# Minibinder edits at the interface with a MutS-like N-terminal domain

The target was the DNA mismatch repair protein MutS-like N-terminal domain-containing protein from a Phycisphaerales bacterium.

Target sequence: MSNQVESVVDRLEALKREQGGAVLLFRLGDFYESFGTDALVVSQVCHVGRCSRPRVGWLAGIPYHRLDESVRRLQQAGYRVAVCQQETNEAGERVERWKSY

Starting minibinder sequence: PLFAFPASERIYERLVAGEIDPYDAVKAMYTDFKNDLRRRGFSQEDANAMADEALRVGRRAAEAAEGATSEDELLGFVRTLDDANERVLRAR

Predicted starting complex, target first:
């Protein structure tokens, strides 16, 4: 878990630019996690808890089954949302798939 | 018994060992409680709703437990999670 989280945090600024400033959600286990300022937004708008960790900063997670409701709330608050999850392609490679809302 | 749910003891041990923090503990408890509810015969929809209800208590407890390291603090935290799960289960 912490290797995946640190990898996302290291790339977060670039990923935000690639996704046009959208709120980023990363599928990690049973949750969609958000980081940094996105975590503060998600925590407030979706009414989920947040925490702060050394080197990682703010985190806030949405239960995976509540994605649609949470995206709706974020959109109603004026945010665009992009969701990332890892998949295995036909060649057996791990790739990140992005979906914009 | 110290906890109503077996997962609570395992999560307490991991917290004391420093393997996870309260944020991760709440997430682990959430997943385990949902799985436990499914094994008890609750539908996925009901298990989701029940686990979400307990999660709200667990999140507040984790915020209060931020930085906790003593065994007494961590025990109280896990008992709060365990009690929330038990209350949700008993309400059904």
């Amino acid at each position: 878990m912490s290797n995946q989280v640190e990898s996302v945090v290291d790339r977060l600024e670039a990923l935000k630019r690639e996704q046009g400033g959208a709120v980023l959600l990363f599928r990690l286990g049973d949750f969609y996690e958000s980081f940094g300022t996105d975590a503060l937004v998600v925590s407030q708008v979706c009414h989920v808890g947040r925490c702060s960790r050394p080197r990682v900063g703010w985190l806030a997670g949405i239960p995976y089954h509540r994605l649609d409701e949470s995206v709706r709330r974020l959109q109603q608050a004026g945010y665009r949302v992009a969701v990332c999850q890892q998949e295995t392609n036909e060649a057996g490679e791990r790739v990140e798939r992005w979906k914009s809302y | 018994p110290l906890f109503a749910f077996p997962a609570s003891e395992r999560i307490y041990e991991r917290l004391v060992a420093g393997e996870i923090d309260p944020y991760d503990a709440v997430k682990a408890m959430y997943t385990d409680f949902k799985n436990d509810l499914r094994r008890r015969g609750f539908s996925q929809e009901d298990a989701n709703a029940m686990a979400d209800e307990a999660l709200r208590v667990g999140r507040r407890a984790a915020e209060a437990a931020e930085g906790a390291t003593s065994e007494d603090e961590l025990l109280g935290f896990v008992r709060t999670l365990d009690d929330a799960n038990e209350r949700v289960l008993r309400a059904r």

All structures and binding effects described here were predicted by computation, and none was measured.

## Helix 3 along the target's loops

The first variant carried D52→E in binder helix 3, and predicted binding was improved. The aspartate had hydrogen-bonded to target H65. Glutamate kept that bond, packed against target H65 and R66, and formed a salt bridge with R66. Its extra methylene probably brought the negative charge within reach of the arginine. In helix 2, binder Y30 traded packing on target P63 for packing on target D30, while binder K34 gained a salt bridge with target D30 and a contact with target Y64. This variant became the parent, the design on which further edits were made.

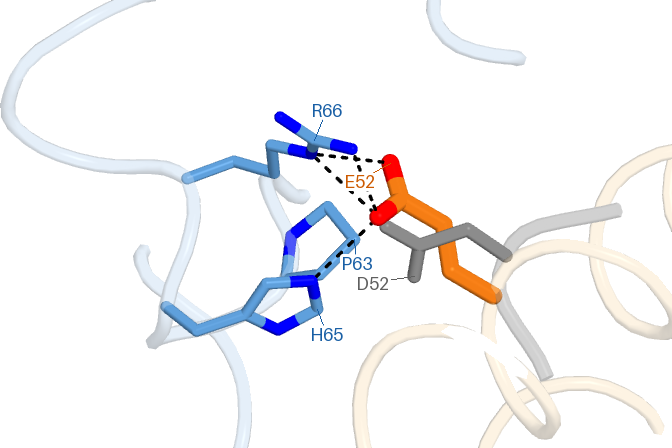
D52→E beside target P63, H65 and R66, with the old side chain in gray, the new one in orange and target residues in blue. Dashes in these pictures mark polar contacts in a single prediction; the text goes by what most predictions agree on, which may be fewer bonds.

R59→K, also in helix 3, was predicted to diminish binding. Lysine preserved the arginine's hydrogen bond to the backbone of target G61, but packed on target G49 instead of V48. Farther away, binder Y30 lost its hydrogen bond to target H65, and binder K34 and Q44 lost their contacts with target Y64. Positive charge alone was evidently insufficient, and the broader guanidinium group may have seated the helix better. The parent kept R59.

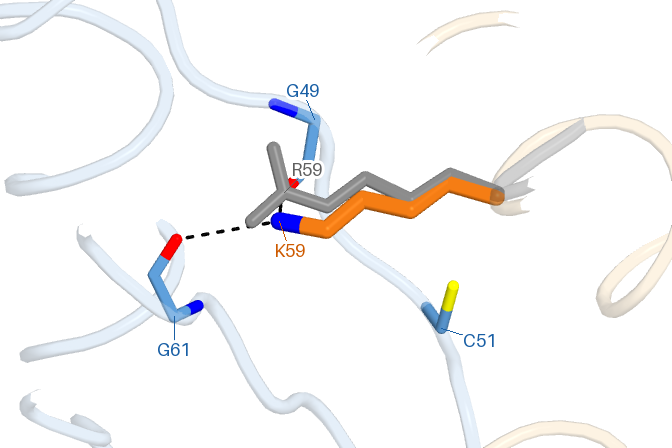
R59→K near target G49, C51 and G61, with the old binder superimposed on the new pose.

## Helix 2 across the target's strands

Combining Y23→I and Y30→N in helix 2 was predicted to destabilize the complex severely. In the parent, binder Y23 packed on target C51 and hydrogen-bonded to the backbone of target G61. Binder Y30 lay against target D30 and F31 and hydrogen-bonded to target H65. The variant could not be placed on the target with confidence, so its contacts were unknown. Removing both aromatic rings plausibly cost too much packing surface, but the effects of the two edits could not be separated. Neither was kept.

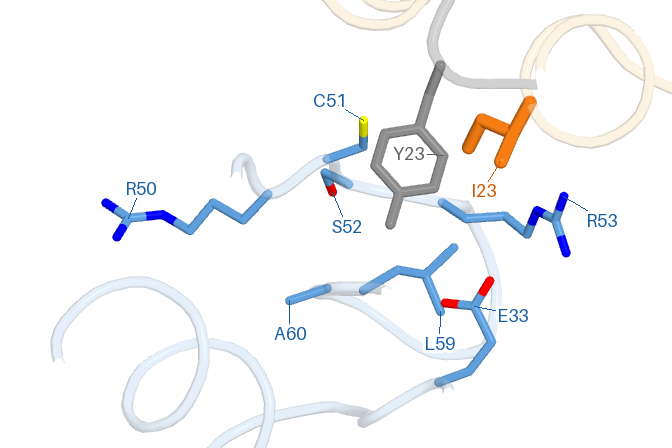
Y23→I with target E33, C51, R53, L59 and neighboring residues.

With Y30→H alone, predicted binding was greatly reduced, and again no reliable binding arrangement emerged. Histidine is aromatic and can form hydrogen bonds, but it is shorter and more polar than tyrosine. It may have been unable to cover target D30 and F31 while extending toward H65. This single edit showed that binder position 30 was sensitive even to another ring, and the tyrosine stayed.

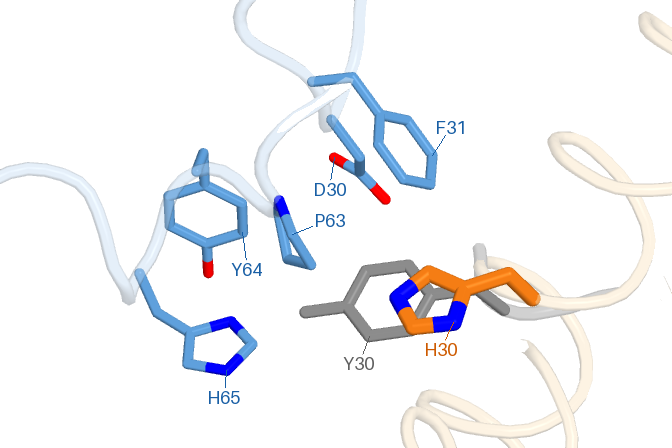
Y30→H with target D30, F31, P63, Y64 and H65.

The pair Y30→L and T31→K was computed to be highly unfavorable and was discarded. Besides removing the tyrosine, it replaced binder T31, which had packed on target D30 and hydrogen-bonded to it. The modelled placement was too uncertain to assign new contacts. Leucine offers hydrophobic surface without a flat ring or hydroxyl, so the outcome was consistent with a need for tyrosine's size and shape, although the lysine could also have been responsible.

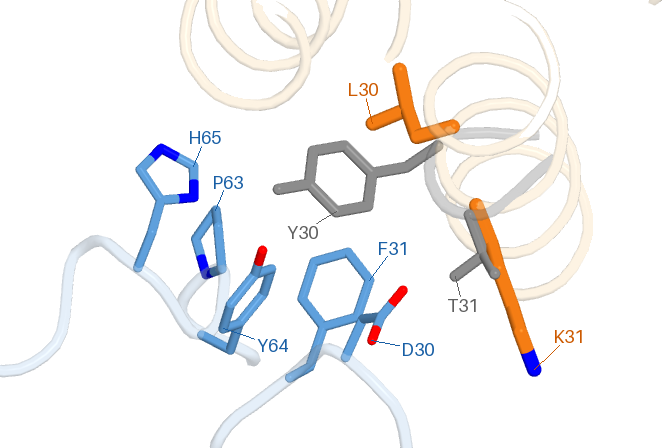
Y30→L and T31→K near target D30, F31 and H65, with the variant superimposed on the parent's pose.

## Helix 3 facing target R66

Predicted binding was reduced when E52→W was combined with R56→N. Tryptophan packed on target V48, P63 and R66, but gave up the glutamate's hydrogen bond to H65 and salt bridge with R66. Binder R56 had lain close to the like charge of target R66, whereas asparagine made no persistent target contact. Binder Y30 and R59 gained packing on target P63 and G49, respectively, while binder K34, Q44 and N48 lost interactions with target Y64. The added packing and any relief of repulsion apparently failed to offset these losses, though neither edit was isolated. The parent was unchanged.

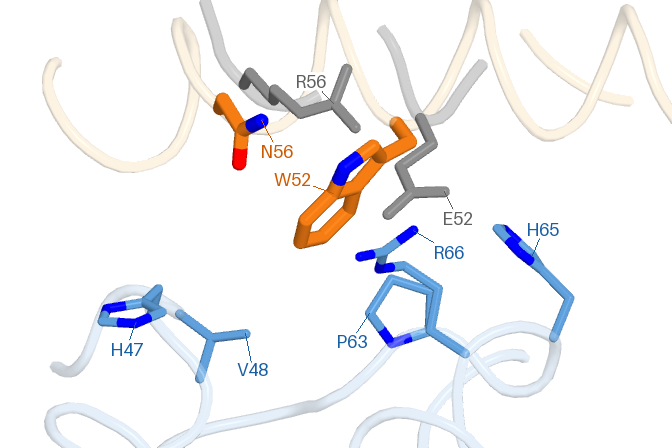
E52→W and R56→N with target H47, V48, P63, H65 and R66.

## Helix 2 facing target F31 and E33

K27→F was predicted to diminish binding sharply and was not retained. Binder K27 had served two purposes, packing on target F31 and forming a salt bridge with target E33. Phenylalanine might in principle pack against another aromatic ring, but it cannot pair with a carboxylate, and the variant had no dependable docked position. The site probably suited lysine because its flexible hydrocarbon chain ends in a positive charge.

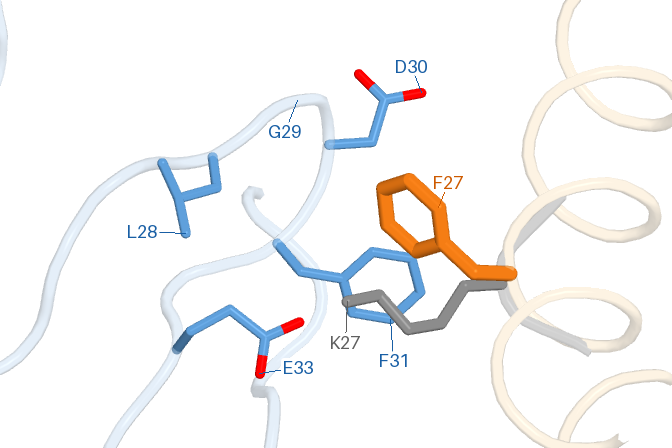
K27→F near target F31 and E33, with the variant superimposed on the parent's pose.

Making K27→F together with T31→H likewise left predicted binding far below that of the parent. These edits replaced the lysine that paired with target E33 and the threonine that hydrogen-bonded to target D30, and the way the chains would meet remained unresolved. Histidine did not rescue the phenylalanine, but because K27→F was already so disruptive, little could be inferred about T31→H itself. Both edits were dropped.

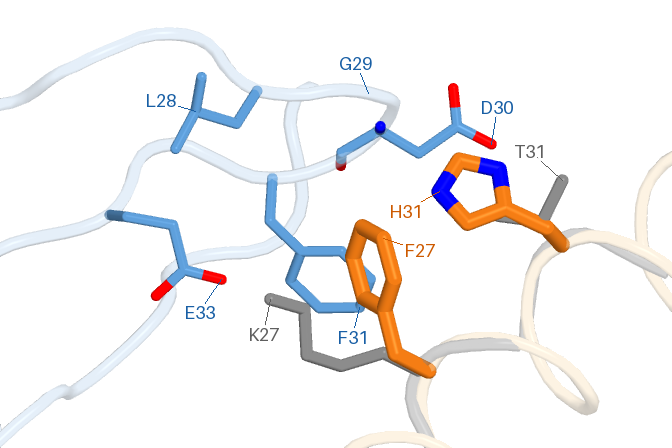
K27→F and T31→H near target D30, F31 and E33, with the variant superimposed on the parent's pose.

## Around target Y64 and H65

K34→L in helix 2, together with Q44→M in helix 3, was predicted to destabilize the complex markedly. Binder K34 had formed a salt bridge with target D30 and packed on target Y64, to which binder Q44 had hydrogen-bonded. Leucine only grazed those residues, and methionine scarcely reached Y64. Binder N48 also lost its packing on Y64, and target H65 lost its hydrogen bond with binder Y30 and its packing with binder E52. The hydrophobic replacements seemed to remove polar interactions without supplying useful packing. Their separate contributions were unknown, and neither was carried forward.

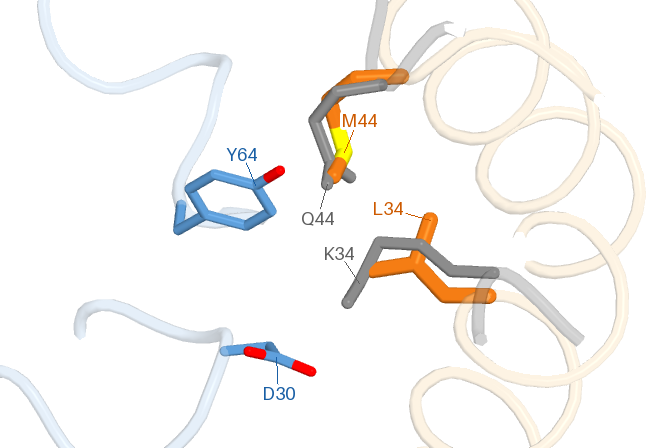
K34→L and Q44→M with target D30 and Y64.

N48→F and A62→L, both in helix 3, were together predicted to boost binding. Phenylalanine gave up the asparagine's hydrogen bond to target Y64 but kept packing on Y64 and H65, ring-bearing partners that plausibly suited an aromatic side chain. Leucine reached target C51, whereas alanine had made no lasting contact. Binder Y23 also gained packing on target R53.

The gain came despite loss of the hydrogen bond from binder Y30 to target H65 and of the contacts from binder K34 and Q44 to target Y64. Those interactions therefore appeared dispensable in this setting. Neither edit could be credited alone, and both entered the new parent.

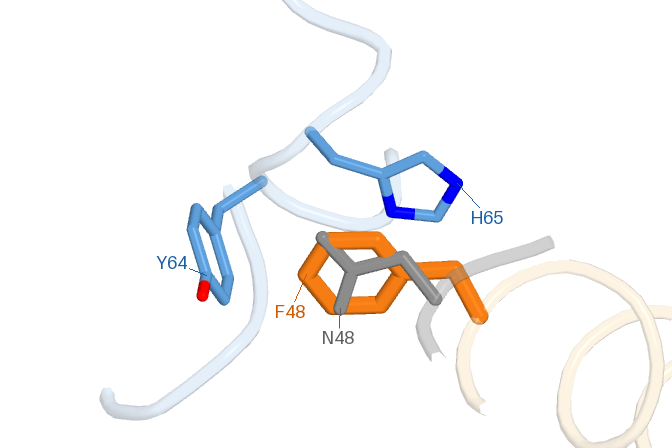
N48→F with target Y64 and H65.

The edit E52→Q was computed to be strongly unfavorable. Glutamine still hydrogen-bonded to target H65 and packed on target R66, but the salt bridge and the packing on H65 disappeared. Because the two side chains are nearly the same size, the result pointed to charge. Aspartate had offered the charge without the reach, glutamine the reach without the charge, and tryptophan had also lacked the salt bridge. E52 remained in the parent.

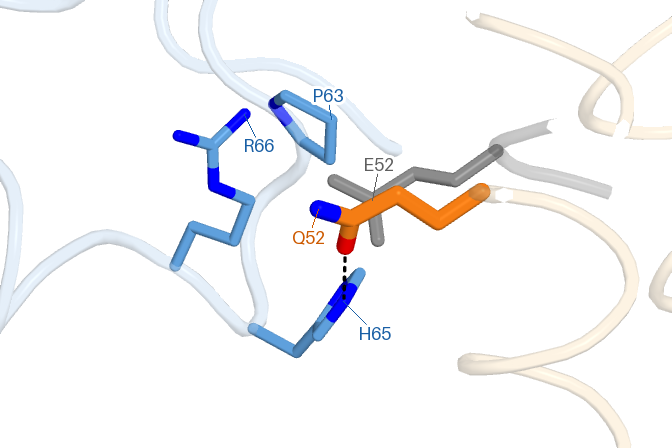
E52→Q with target P63, H65 and R66.

## Target D30 and the R53–P54 segment

On its own, T31→K greatly reduced predicted binding and was set aside. Although lysine might be expected to pair with target D30, it only packed against that residue, and the threonine's hydrogen bond was lost. Binder R59 also lost its hydrogen bond to the backbone of target G61. A short hydroxyl-bearing side chain probably fitted this close approach better than a long, charged one, in keeping with the earlier paired edits to lysine and histidine.

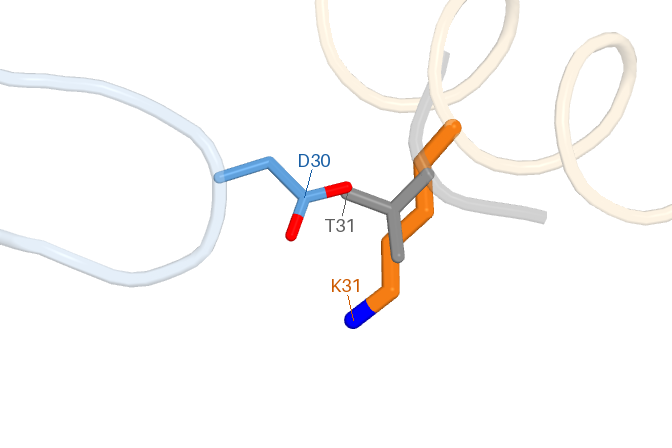
T31→K with target D30.

E66→F in helix 3 was predicted to stabilize the complex. Binder E66 had no consistent contact with the target, whereas phenylalanine packed on target R53 and P54. Binder R59 additionally gained packing on target G49. An aromatic ring can lie against both an arginine side chain and a proline ring, so the edit probably extended the interface onto previously unused surface. This variant became the parent.

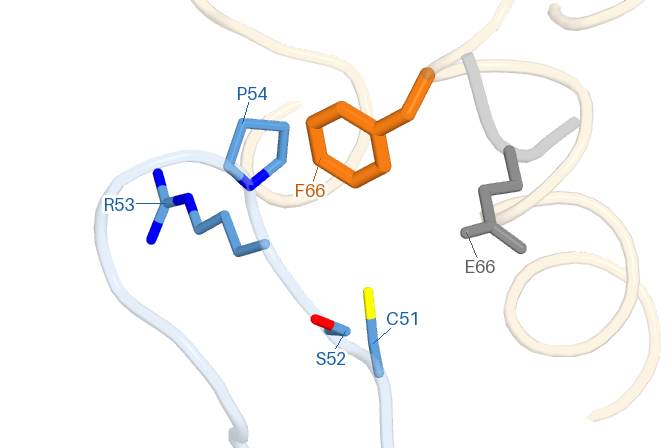
E66→F with target C51, S52, R53 and P54.

## Partners of target E33, Y64 and D30

For Y23→Q combined with F48→T, predicted binding was drastically reduced. In this parent, binder Y23 hydrogen-bonded to target E33 and packed on target E33, C51, R53 and L59, while binder F48 rested on target Y64 and H65. No trustworthy arrangement of the complex was obtained. Both replacements were smaller and non-aromatic, and probably left widely separated patches poorly covered. The parent was retained.

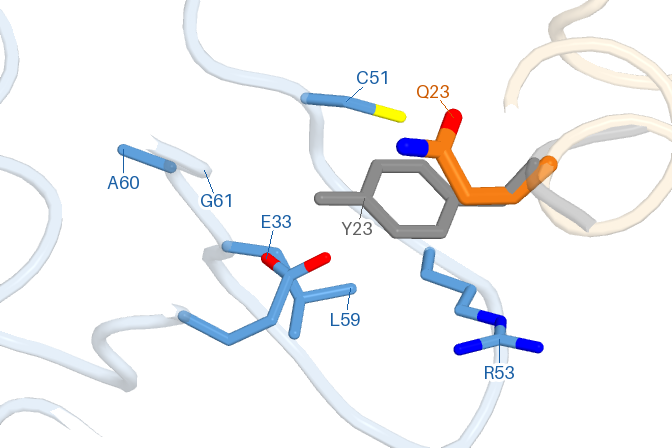
Y23→Q near target E33, C51, R53 and L59, with the variant superimposed on the parent's pose.

F48→T alone was also predicted to diminish binding, though less severely, and was not adopted. Threonine still packed on target H65 but no longer on Y64, suggesting that a larger side chain was needed to span both. The milder outcome implied that Y23→Q had contributed to the preceding, larger loss. It also fitted the earlier variant containing Y23→I, although position 23 was never edited alone.

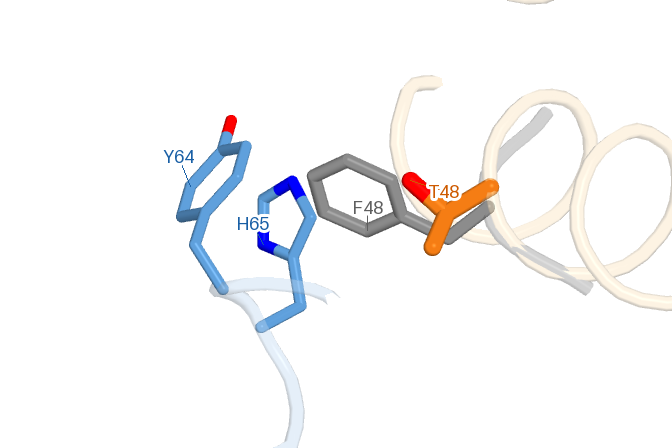
F48→T with target Y64 and H65.

The charge reversal K34→E was computed to be unfavorable. It replaced the salt bridge to target D30 with two negative charges in close proximity, and binder T31 lost its packing on the same aspartate. Repulsion was the likely cause. As with the variant containing K34→L, the outcome suggested a preference for positive charge here, and K34 was kept.

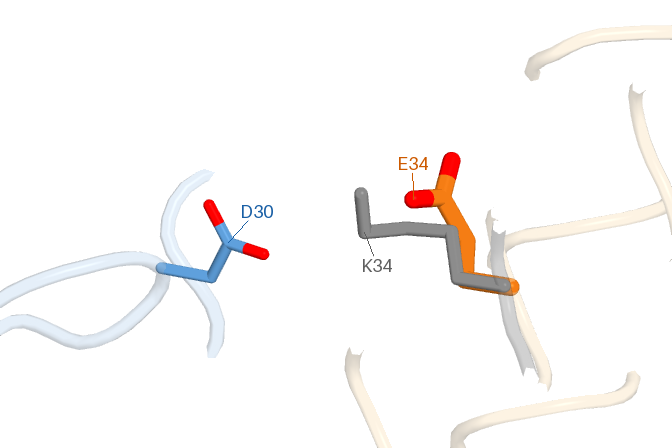
K34→E with target D30.

## The complete interface

The best design overall carried N48→F, D52→E, A62→L and E66→F, all in helix 3. Its predicted binding was greatly improved over the starting design, and its interface was modelled with confidence.

Final minibinder sequence: PLFAFPASERIYERLVAGEIDPYDAVKAMYTDFKNDLRRRGFSQEDAFAMAEEALRVGRRALEAAFGATSEDELLGFVRTLDDANERVLRAR

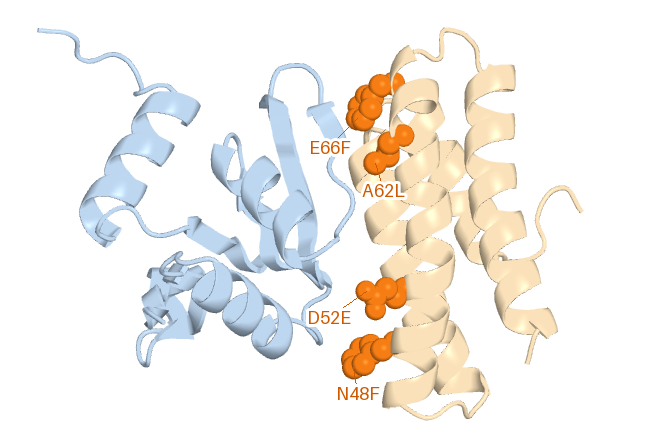
The final complex, with the target in pale blue, the binder in pale orange and side chains that differ from the start as orange spheres.

In helix 2, the predictions favored keeping the original side chains. Tyrosines at binder positions 23 and 30 covered the target's E33, C51, R53 and L59 patch and its D30–F31 pair, respectively. Lysines at binder positions 27 and 34 matched target E33 and D30, and the short hydroxyl side chain of binder T31 hydrogen-bonded to D30. Binder D21 and D24 formed salt bridges with target R53, and binder L55 packed on target F31, but these positions were not varied.

In helix 3, the predictions favored glutamate at position 52 to reach target H65 and R66, and arginine at 59 beside the backbone of target G61. They also favored aromatic rings at 48, against target Y64 and H65, and at 66, against target R53 and P54. Leucine at 62 covered target C51, though its benefit was not isolated.

The predictions argued against shrinking the interface aromatics, removing or reversing the charges at binder positions 27, 34 and 52, and placing a long side chain at 31. Added hydrophobic bulk was favored where it reached uncovered target surface or preserved existing packing, and disfavored in every variant where it displaced a salt bridge.